The target is a bacterial Knr4/Smi1-like domain-containing protein.

Target sequence: MLSSKVIEFCQGKGWWHENVPKEYEEALKKLNIDLQSDFAQFYLHADDGPTFYSRHQEIYQICWVMENTVYLEDMTVAQLTLGLPEAYIPLDSFEGEGGFFYNRQTGEVVLVELGESIELFLNGESRPEWPDFNTFLEWYFELKEEKAI

Starting nanobody, numbered sequentially along the chain: EVQLVESGGGVVQPGGSLRLSCAASGFTFSDYSMHWVRQAPGKGPEWVSSIIRIRDVILYADSVKGRFTISRDNSKNTLYLQMNSLRPEDTALYYCARTQSLFFSGDLIRGGRYYSSQGTLVTVSS

A model of the two together, with the target as the first chain:
Amino acid sequence: MLSSKVIEFCQGKGWWHENVPKEYEEALKKLNIDLQSDFAQFYLHADDGPTFYSRHQEIYQICWVMENTVYLEDMTVAQLTLGLPEAYIPLDSFEGEGGFFYNRQTGEVVLVELGESIELFLNGESRPEWPDFNTFLEWYFELKEEKAI
Amino acid sequence: EVQLVESGGGVVQPGGSLRLSCAASGFTFSDYSMHWVRQAPGKGPEWVSSIIRIRDVILYADSVKGRFTISRDNSKNTLYLQMNSLRPEDTALYYCARTQSLFFSGDLIRGGRYYSSQGTLVTVSS
């Protein structure tokens, strides 16, 4: 279930839409994403154009990107150049030396950075920073309050 | 201003060969990933091949592996695509693109116009 903090944040920004485009559902089906997942609920309903922006970092609106760009080819590039398993799909364009990835099998989100960090990740010697997509979104949109200890 | 100008397209029979060129100007050519993308009539863009700015890693779509060879000449600011054993399904308008992002979709989102508006048409028919 998608985080209520995330839903309320998107509503406050005017990004939350009750009508889900059929093309967005089809995009997620092509990616083998469970339409009832928190990942799917975010991308079906939250829309601020091709990307979202927070923490000086853009992330994709993946459904839009699937329909309007070459996202499946981005997945191929990630697998071949970074050595990532097929379950990982990119959440951003990897502009610098790192990027965020979602694991479709476990629901985890990882930051993959070039150099020693990616080698440790691929060898199983590092852990995902976000165990699920809700945790990632709450971090990305800065919804975790310091007072919430 | 950034310019990418494609050339070398034409009409060939199946099994034929063509060599595409992409002349680049207005940027430091070696600092960017360079790509070939194609678009057949009535279809969305399809990635063909890349030279990635990270260590010049070369990648091909499965549909062209073993038949196409991408290369770049940094002294001439030119990207090439040697296309051999051409098939009717290779018919498309071919564009080159540059990206600093690892993934092409990022630059498509931001620029939308880094592809040459002209492209070069490849028609494979018997």
């Amino acid at each position: 279930m998608l985080s209520s903090k995330v839903i309320e944040f998107c509503q406050g920004k005017g990004w939350w839409h009750e009508n889900v485009p059929k093309e967005y559902e089809e995009a997620l089906k092509k990616l083998n994403i469970d339409l009832q997942s928190d990942f799917a609920q975010f991308y079906l309903h939250a829309d601020d154009g091709p990307t979202f922006y927070s923490r000086h970092q853009e992330i994709y609106q993946i459904c839009w990107v699937m329909e309007n760009t070459v996202y499946l080819e981005d997945m191929t590039v990630a697998q071949l150049t970074l050595g990532l398993p097929e379950a990982y799909i990119p959440l951003d364009s990897f502009e610098g030396e790192g990027g965020f990835f979602y694991n479709r099998q476990t629901g985890e989100v990882v930051l993959v950075e070039l150099g020693e960090s990616i080698e440790l990740f691929l060898n199983g010697e590092s852990r995902p920073e976000w165990p699920d997509f809700n945790t990632f979104l709450e971090w990305y949109f800065e919804l975790k309050e310091e007072k919430a200890i | 201003e950034v310019q990418l100008v494609e050339s070398g397209g034409g009409v060939v029979q199946p099994g034929g060969s063509l060599r595409l060129s992409c002349a680049a100007s207005g940027f430091t050519f070696s600092d960017y990933s360079m790509h070939w993308v194609r678009q057949a009539p009535g279809k969305g863009p399809e990635w063909v091949s890349s030279i990635i700015r990270i260590r010049d890693v070369i990648l091909y779509a499965d549909s062209v592996k073993g038949r196409f060879t991408i290369s770049r000449d940094n002294s001439k600011n030119t990207l090439y695509l040697q296309m051999n054993s051409l098939r009717p399904e290779d018919t498309a308008l071919y564009y080159c693109a540059r990206t600093q992002s690892l993934f092409f979709s990022g630059d498509l989102i931001r620029g939308g116009r880094y592809y040459s508006s002209q492209g070069t048409l490849v028609t494979v028919s018997s």

The structures and outcomes here are computed rather than measured, so every effect on binding is a prediction.

## Trial 1: F104Y

The F104Y variant's predicted affinity is about that of the starting design, which remains the parent. The parent has no reliable pose for comparison, but the binder's new Tyr104 lies against target Val70, Glu73 and Val77, with its backbone hydrogen-bonded to Asp74. The added hydroxyl brings no evident benefit.

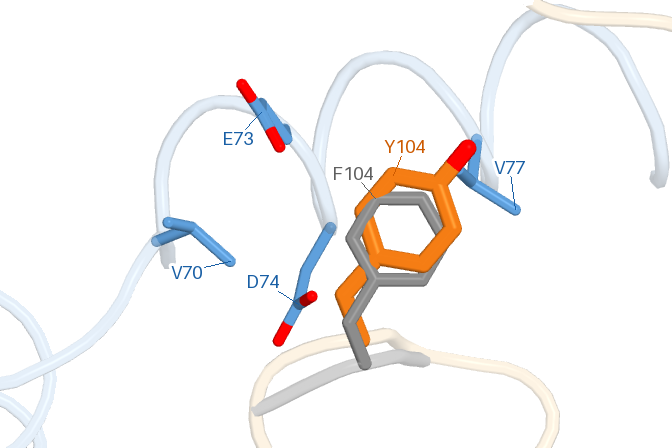
F104Y, with the old side chain in gray, the new one in orange, and target Val70, Glu73, Asp74 and Val77 in blue. The close-ups each come from a single predicted structure, whose polar contacts are dashed; the description keeps to bonds found in a majority of the models.

## Trial 2: S101R

S101R makes for a better predicted binder and is carried forward. Where the parent's placement is uncertain, Arg101 now forms salt bridges with target Glu58 and Glu95 and a hydrogen bond with Ser93. A long, positive side chain probably anchors the loop on this acidic patch in a way serine cannot.

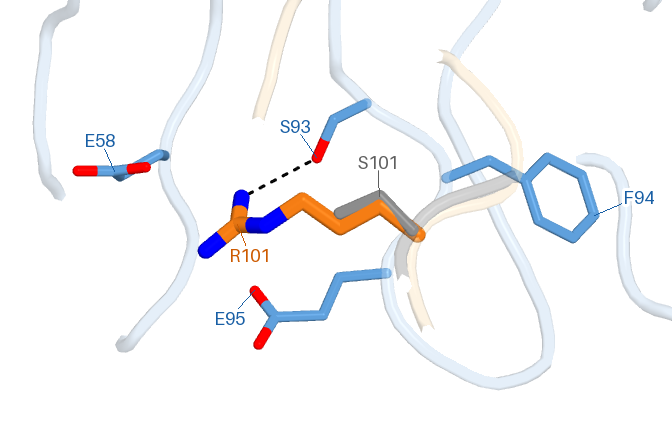
S101R beside target Glu58, Ser93, Phe94 and Glu95.

## Trial 3: F103K

Carrying F103K, the modelled complex appears far less stable than the parent. The binder's Phe103 nestles between a target helix (Asp74, Val77, Ala78) and target Pro90, Ser93, Phe94 and Phe101, pairing its backbone with that of Ser93. With lysine, no convincing binding mode emerges, plausibly because burying a charge in this largely hydrophobic pocket is costly.

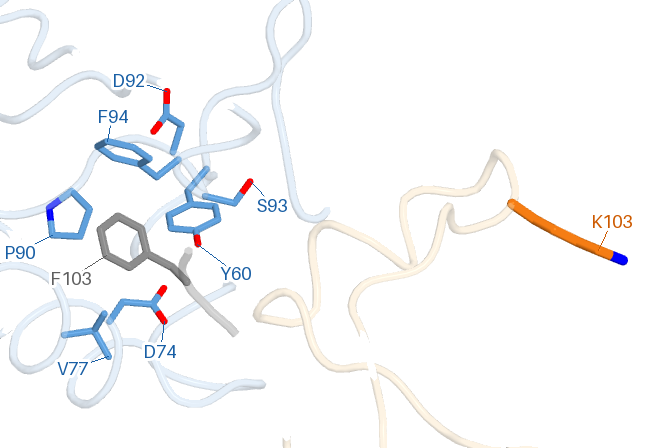
F103K laid onto the parent's pose, among target Asp74, Val77, Pro90 and Phe94.

## Trial 4: L59Y

L59Y is expected to lower affinity. The binder's Leu59 rests on Val77 of the target helix, whereas the tyrosine variant cannot be placed reliably. The larger, stiffer side chain may fit the helix poorly, though that is a guess.

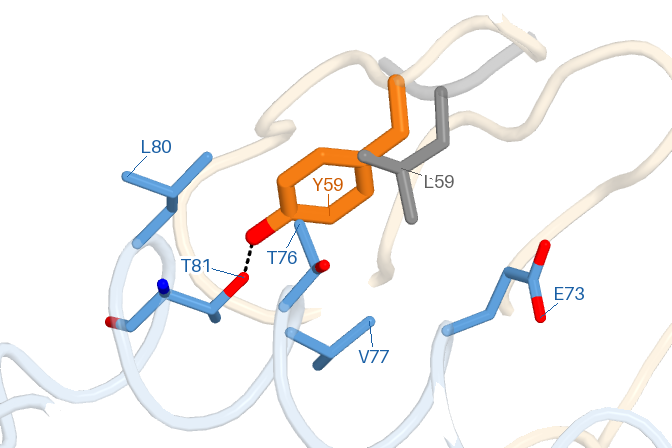
L59Y near target Glu73, Thr76, Val77 and Leu80.

## Trial 5: R55K

The R55K variant's predicted affinity rises sharply, and it becomes the parent. Arg55 donates a hydrogen bond to the backbone of target Leu80, while Lys55 instead leans on Thr81. Elsewhere, binder Trp47 gains contact with target Val70, and binder Leu59 with target Thr76. The slimmer lysine may let this whole face of the nanobody settle more closely.

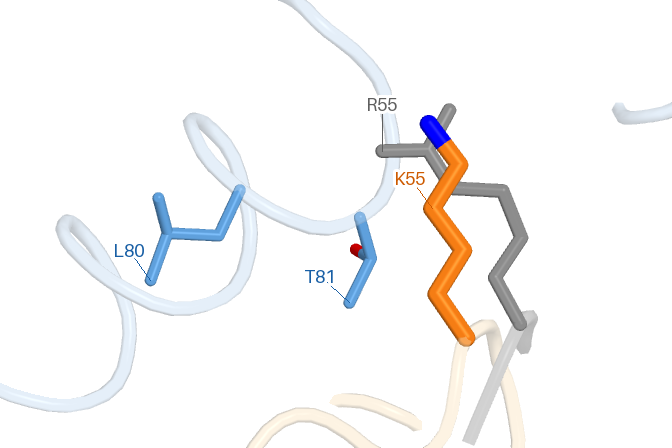
R55K beside target Leu80 and Thr81.

## Trial 6: I109A

I109A yields a better binder in the prediction and is kept. Ile109 presses against target Pro50, Tyr60 and Val65, whereas alanine only grazes Pro50, Trp64 and Thr69. Reduced contact does not itself explain a gain, but the branched isoleucine may crowd this edge of the interface.

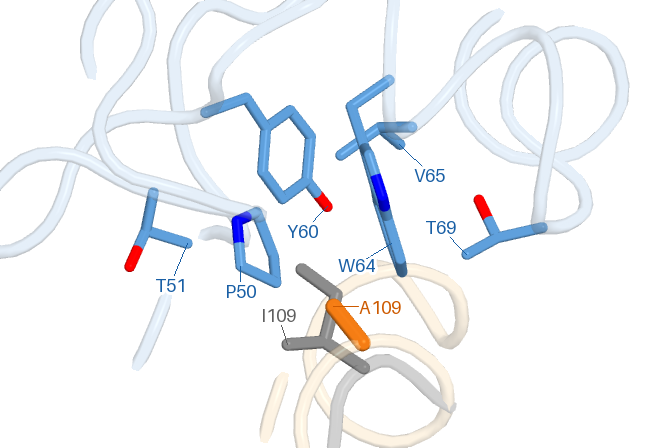
I109A with target Pro50, Tyr60, Trp64, Val65 and Thr69.

## Trial 7: I54S

With I54S, the computed complex looks much less stable than the parent. Ile54 spans target Thr81 and Leu114, but serine merely brushes Thr81, and binder Arg53 loses its hydrogen bond to target Gly96. Isoleucine probably both covers a nonpolar patch and holds its neighbour in position.

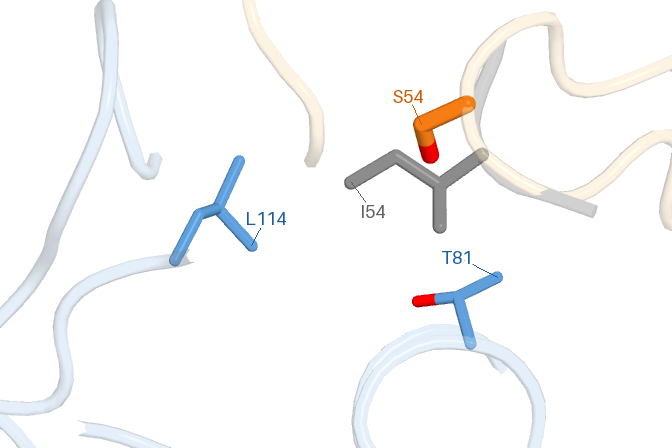
I54S beside target Thr81 and Leu114.

## Trial 8: R53S

R53S is expected to weaken binding. Arg53 reaches the backbone of Gly96 in a target loop, while serine finds no lasting partner. The likely cost is that hydrogen bond, which suggests its loss also contributes to the I54S result.

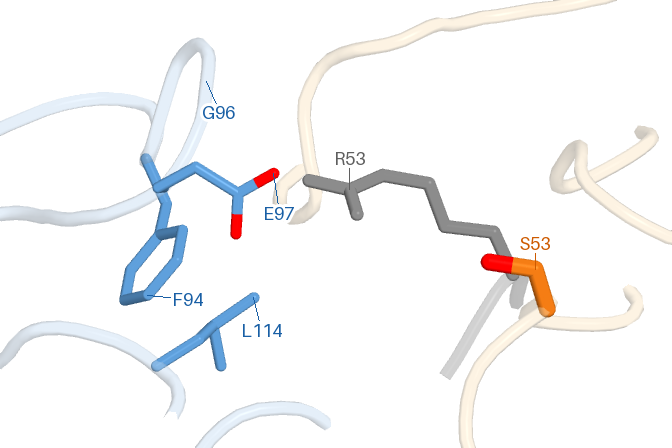
R53S near target Phe94, Gly96, Glu97 and Leu114.

## Trial 9: R101L

Predicted affinity falls steeply in the R101L variant. Leucine still lies along target Ser93 and Glu95 but cannot make arginine's hydrogen bond or salt bridge. Binder Arg53 and Arg110 pick up salt bridges to target Glu97 and Glu95, respectively, while contacts with target Gly96, Leu114 and Glu73 are lost. Charge pairs elsewhere apparently cannot substitute for Arg101.

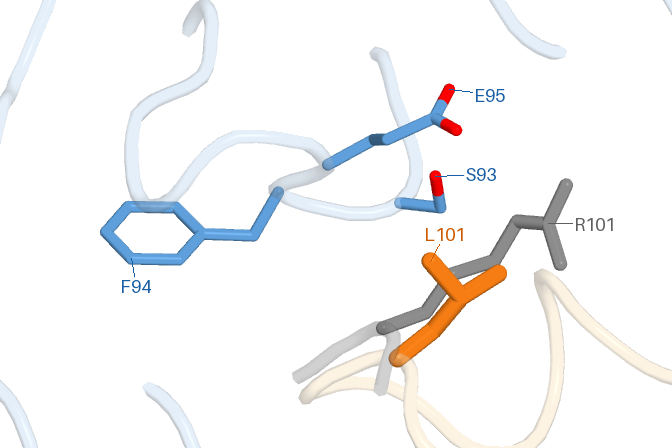
R101L against target Ser93, Phe94 and Glu95.

## Trial 10: I52L

I52L makes for a far worse predicted binder. Ile52 touches target Val77 and Thr81, and leucine keeps only Val77. Although binder Leu102 now reaches Thr81, binder Trp47 loses target Val70, and binder Leu59 loses target Glu73 and Thr76. Size and hydrophobicity scarcely change, so the position of the branch seems to govern how this face sits on the helix.

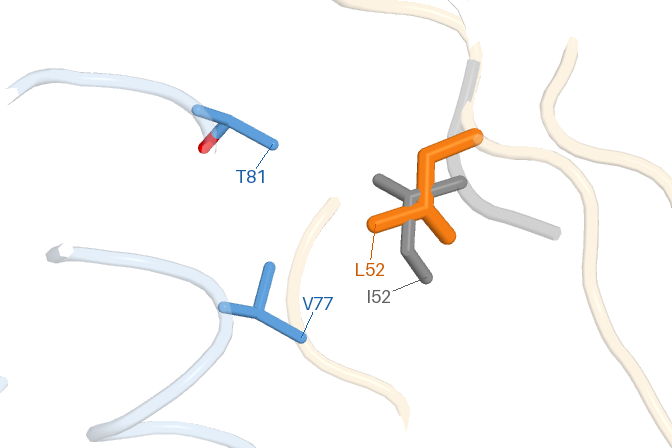
I52L beside target Val77 and Thr81.

## Trial 11: K55R

Carrying K55R, the modelled complex appears less stable than the parent. The restored arginine keeps lysine's contact with target Thr81 and adds a hydrogen bond to that residue's backbone. These contacts do not explain the decline, but it agrees with trial 5: lysine is preferred with either isoleucine or alanine at binder position 109.

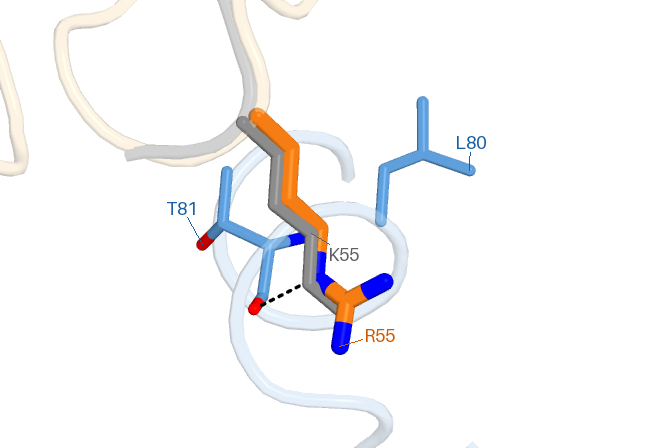
K55R next to target Leu80 and Thr81.

## Trial 12: F103Y

F103Y is expected to lower affinity greatly. Tyrosine retains phenylalanine's pocket contacts and also touches target Asp92, but the backbones of binder Phe104 and Ser105 lose their hydrogen bonds to target Asp74. Making room for the hydroxyl probably displaces the adjoining stretch of loop.

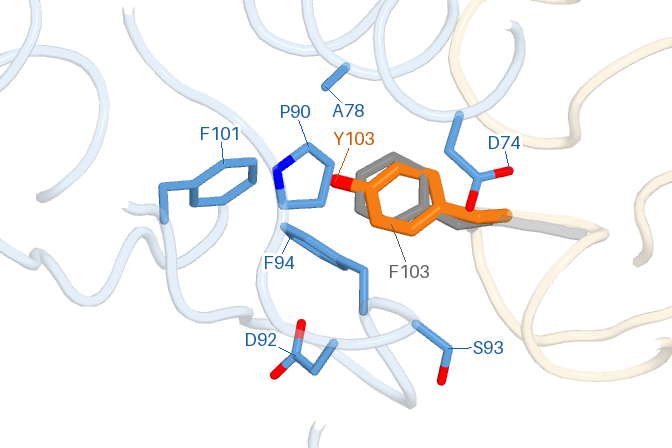
F103Y among target Asp74, Pro90, Asp92, Phe94 and Phe101.

## Trial 13: A109K

The A109K variant's computed affinity drops a long way. In place of alanine's light touch, lysine lies against target Pro50, Thr51, Tyr60 and Trp64 and forms a salt bridge with Glu58. Crowding, or stripping water from the charge, may outweigh these contacts. Together with the isoleucine result, this points to a preference for something small.

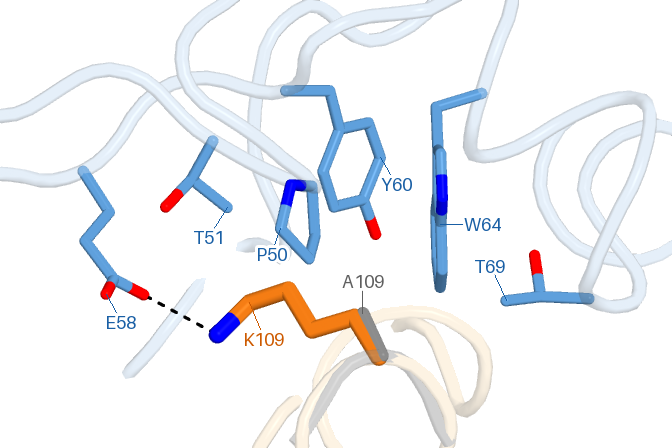
A109K with target Pro50, Thr51, Glu58, Tyr60 and Trp64.

## Trial 14: F103W

F103W gives a much poorer binder in the prediction. Tryptophan occupies phenylalanine's pocket and hydrogen-bonds to target Tyr60 and the Asp92 backbone, but gives up the backbone pairing with Ser93. Binder Leu102 also leaves target Val77, and the backbone bonds from binder Phe104 and Ser105 to target Asp74 disappear again. As with tyrosine, extra bulk seems to unseat the loop.

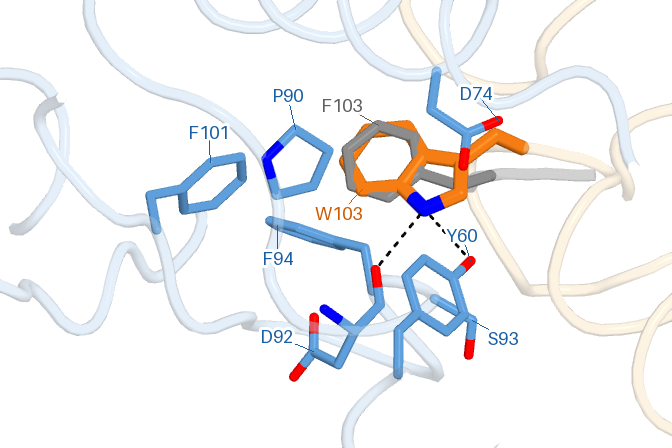
F103W among target Tyr60, Asp74, Asp92, Ser93 and Phe94.

## Trial 15: R101H

With R101H, the predicted complex appears far less stable than the parent. Histidine preserves arginine's hydrogen bond to target Ser93 and its contact with Glu95, but not the salt bridge. Since histidine is shorter and mostly neutral, this and R101L both suggest that the site needs a positive charge within reach of Glu95.

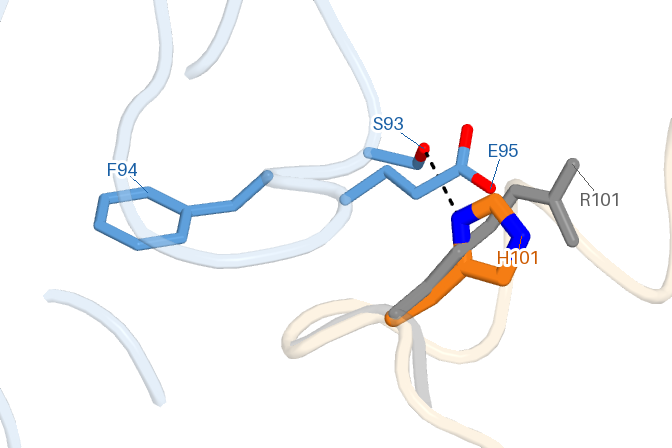
R101H against target Ser93, Phe94 and Glu95.

## Trial 16: F103T

F103T is expected to cut affinity severely. Phe103 fills the space lined by target Val77, Pro90 and Phe94, whereas the threonine variant has no well-defined position on the target. Threonine is probably too small and polar to anchor the loop there.

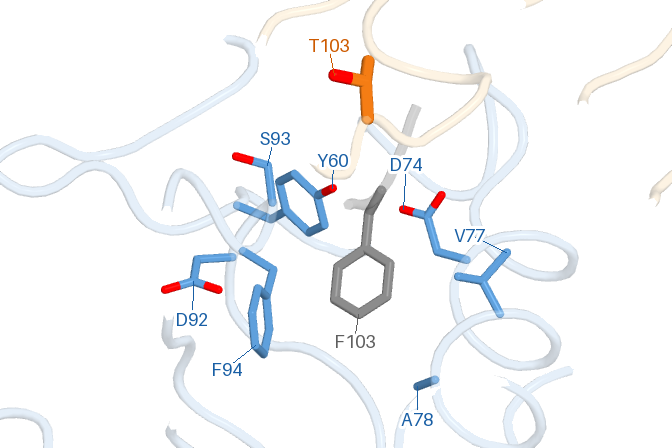
F103T superimposed on the parent's pose, with target Asp74, Val77, Ala78 and Phe94.

## Trial 17: V57Y

The V57Y variant's predicted affinity decreases greatly. Both valine and tyrosine rest on target Leu80 and Thr81, but with tyrosine present, binder Leu59 loses target Glu73 and Thr76. The ring may act as a wedge, lifting the nanobody away from the helix.

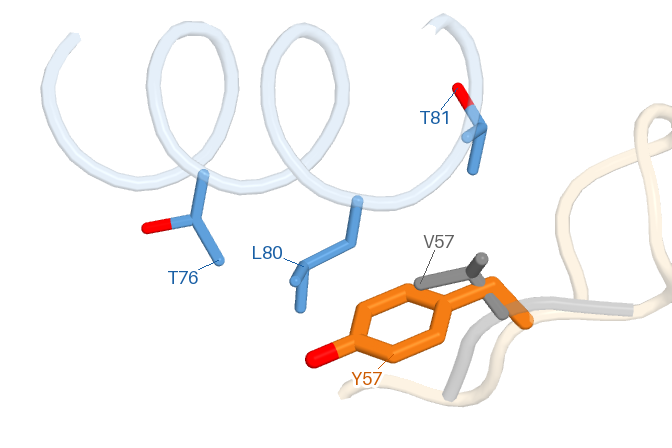
V57Y beside target Thr76, Leu80 and Thr81.

## The resulting design

The best design is R55K+S101R+I109A. It is predicted to bind far better than the starting nanobody, and its interface is modelled with confidence.

Final sequence: EVQLVESGGGVVQPGGSLRLSCAASGFTFSDYSMHWVRQAPGKGPEWVSSIIRIKDVILYADSVKGRFTISRDNSKNTLYLQMNSLRPEDTALYYCARTQRLFFSGDLARGGRYYSSQGTLVTVSS

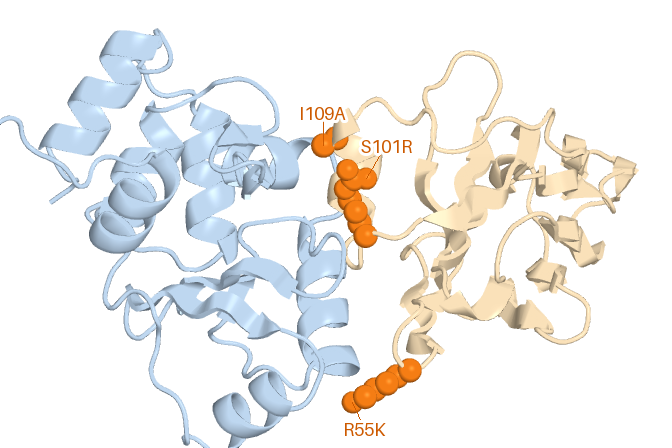
The final complex, with the target in pale blue, the binder in pale orange and the side chains of R55K+S101R+I109A as orange spheres.

## What this target wants

The predictions favor an interface built around binder Phe103, which fills the pocket between the target's Asp74–Ala78 helical stretch and its Ser93–Phe94 loop. Every replacement tried, whether larger, smaller or charged, fares far worse. Nearby, binder position 101 does best with arginine, whose charge reaches target Glu95. Backbone hydrogen bonds appear to secure the binder loop, joining Leu102 and Phe103 to the target loop, and Phe104 and Ser105 to target Asp74. Binder position 104 tolerates tyrosine, at least in the starting design.

Along the target helix, the predictions favor closely fitting aliphatic side chains at binder Ile52, Ile54, Val57 and Leu59, with lysine rather than arginine at 55. They also favor Arg53 for reaching the backbone of target Gly96, and a small residue such as alanine at binder position 109.

They argue against tyrosine at 57 or 59, altered branching at 52, trimming 53 or 54 to serine, and bulk at 109. Here, a new hydrogen bond or salt bridge seldom improves predicted binding if it disturbs the fit already in place.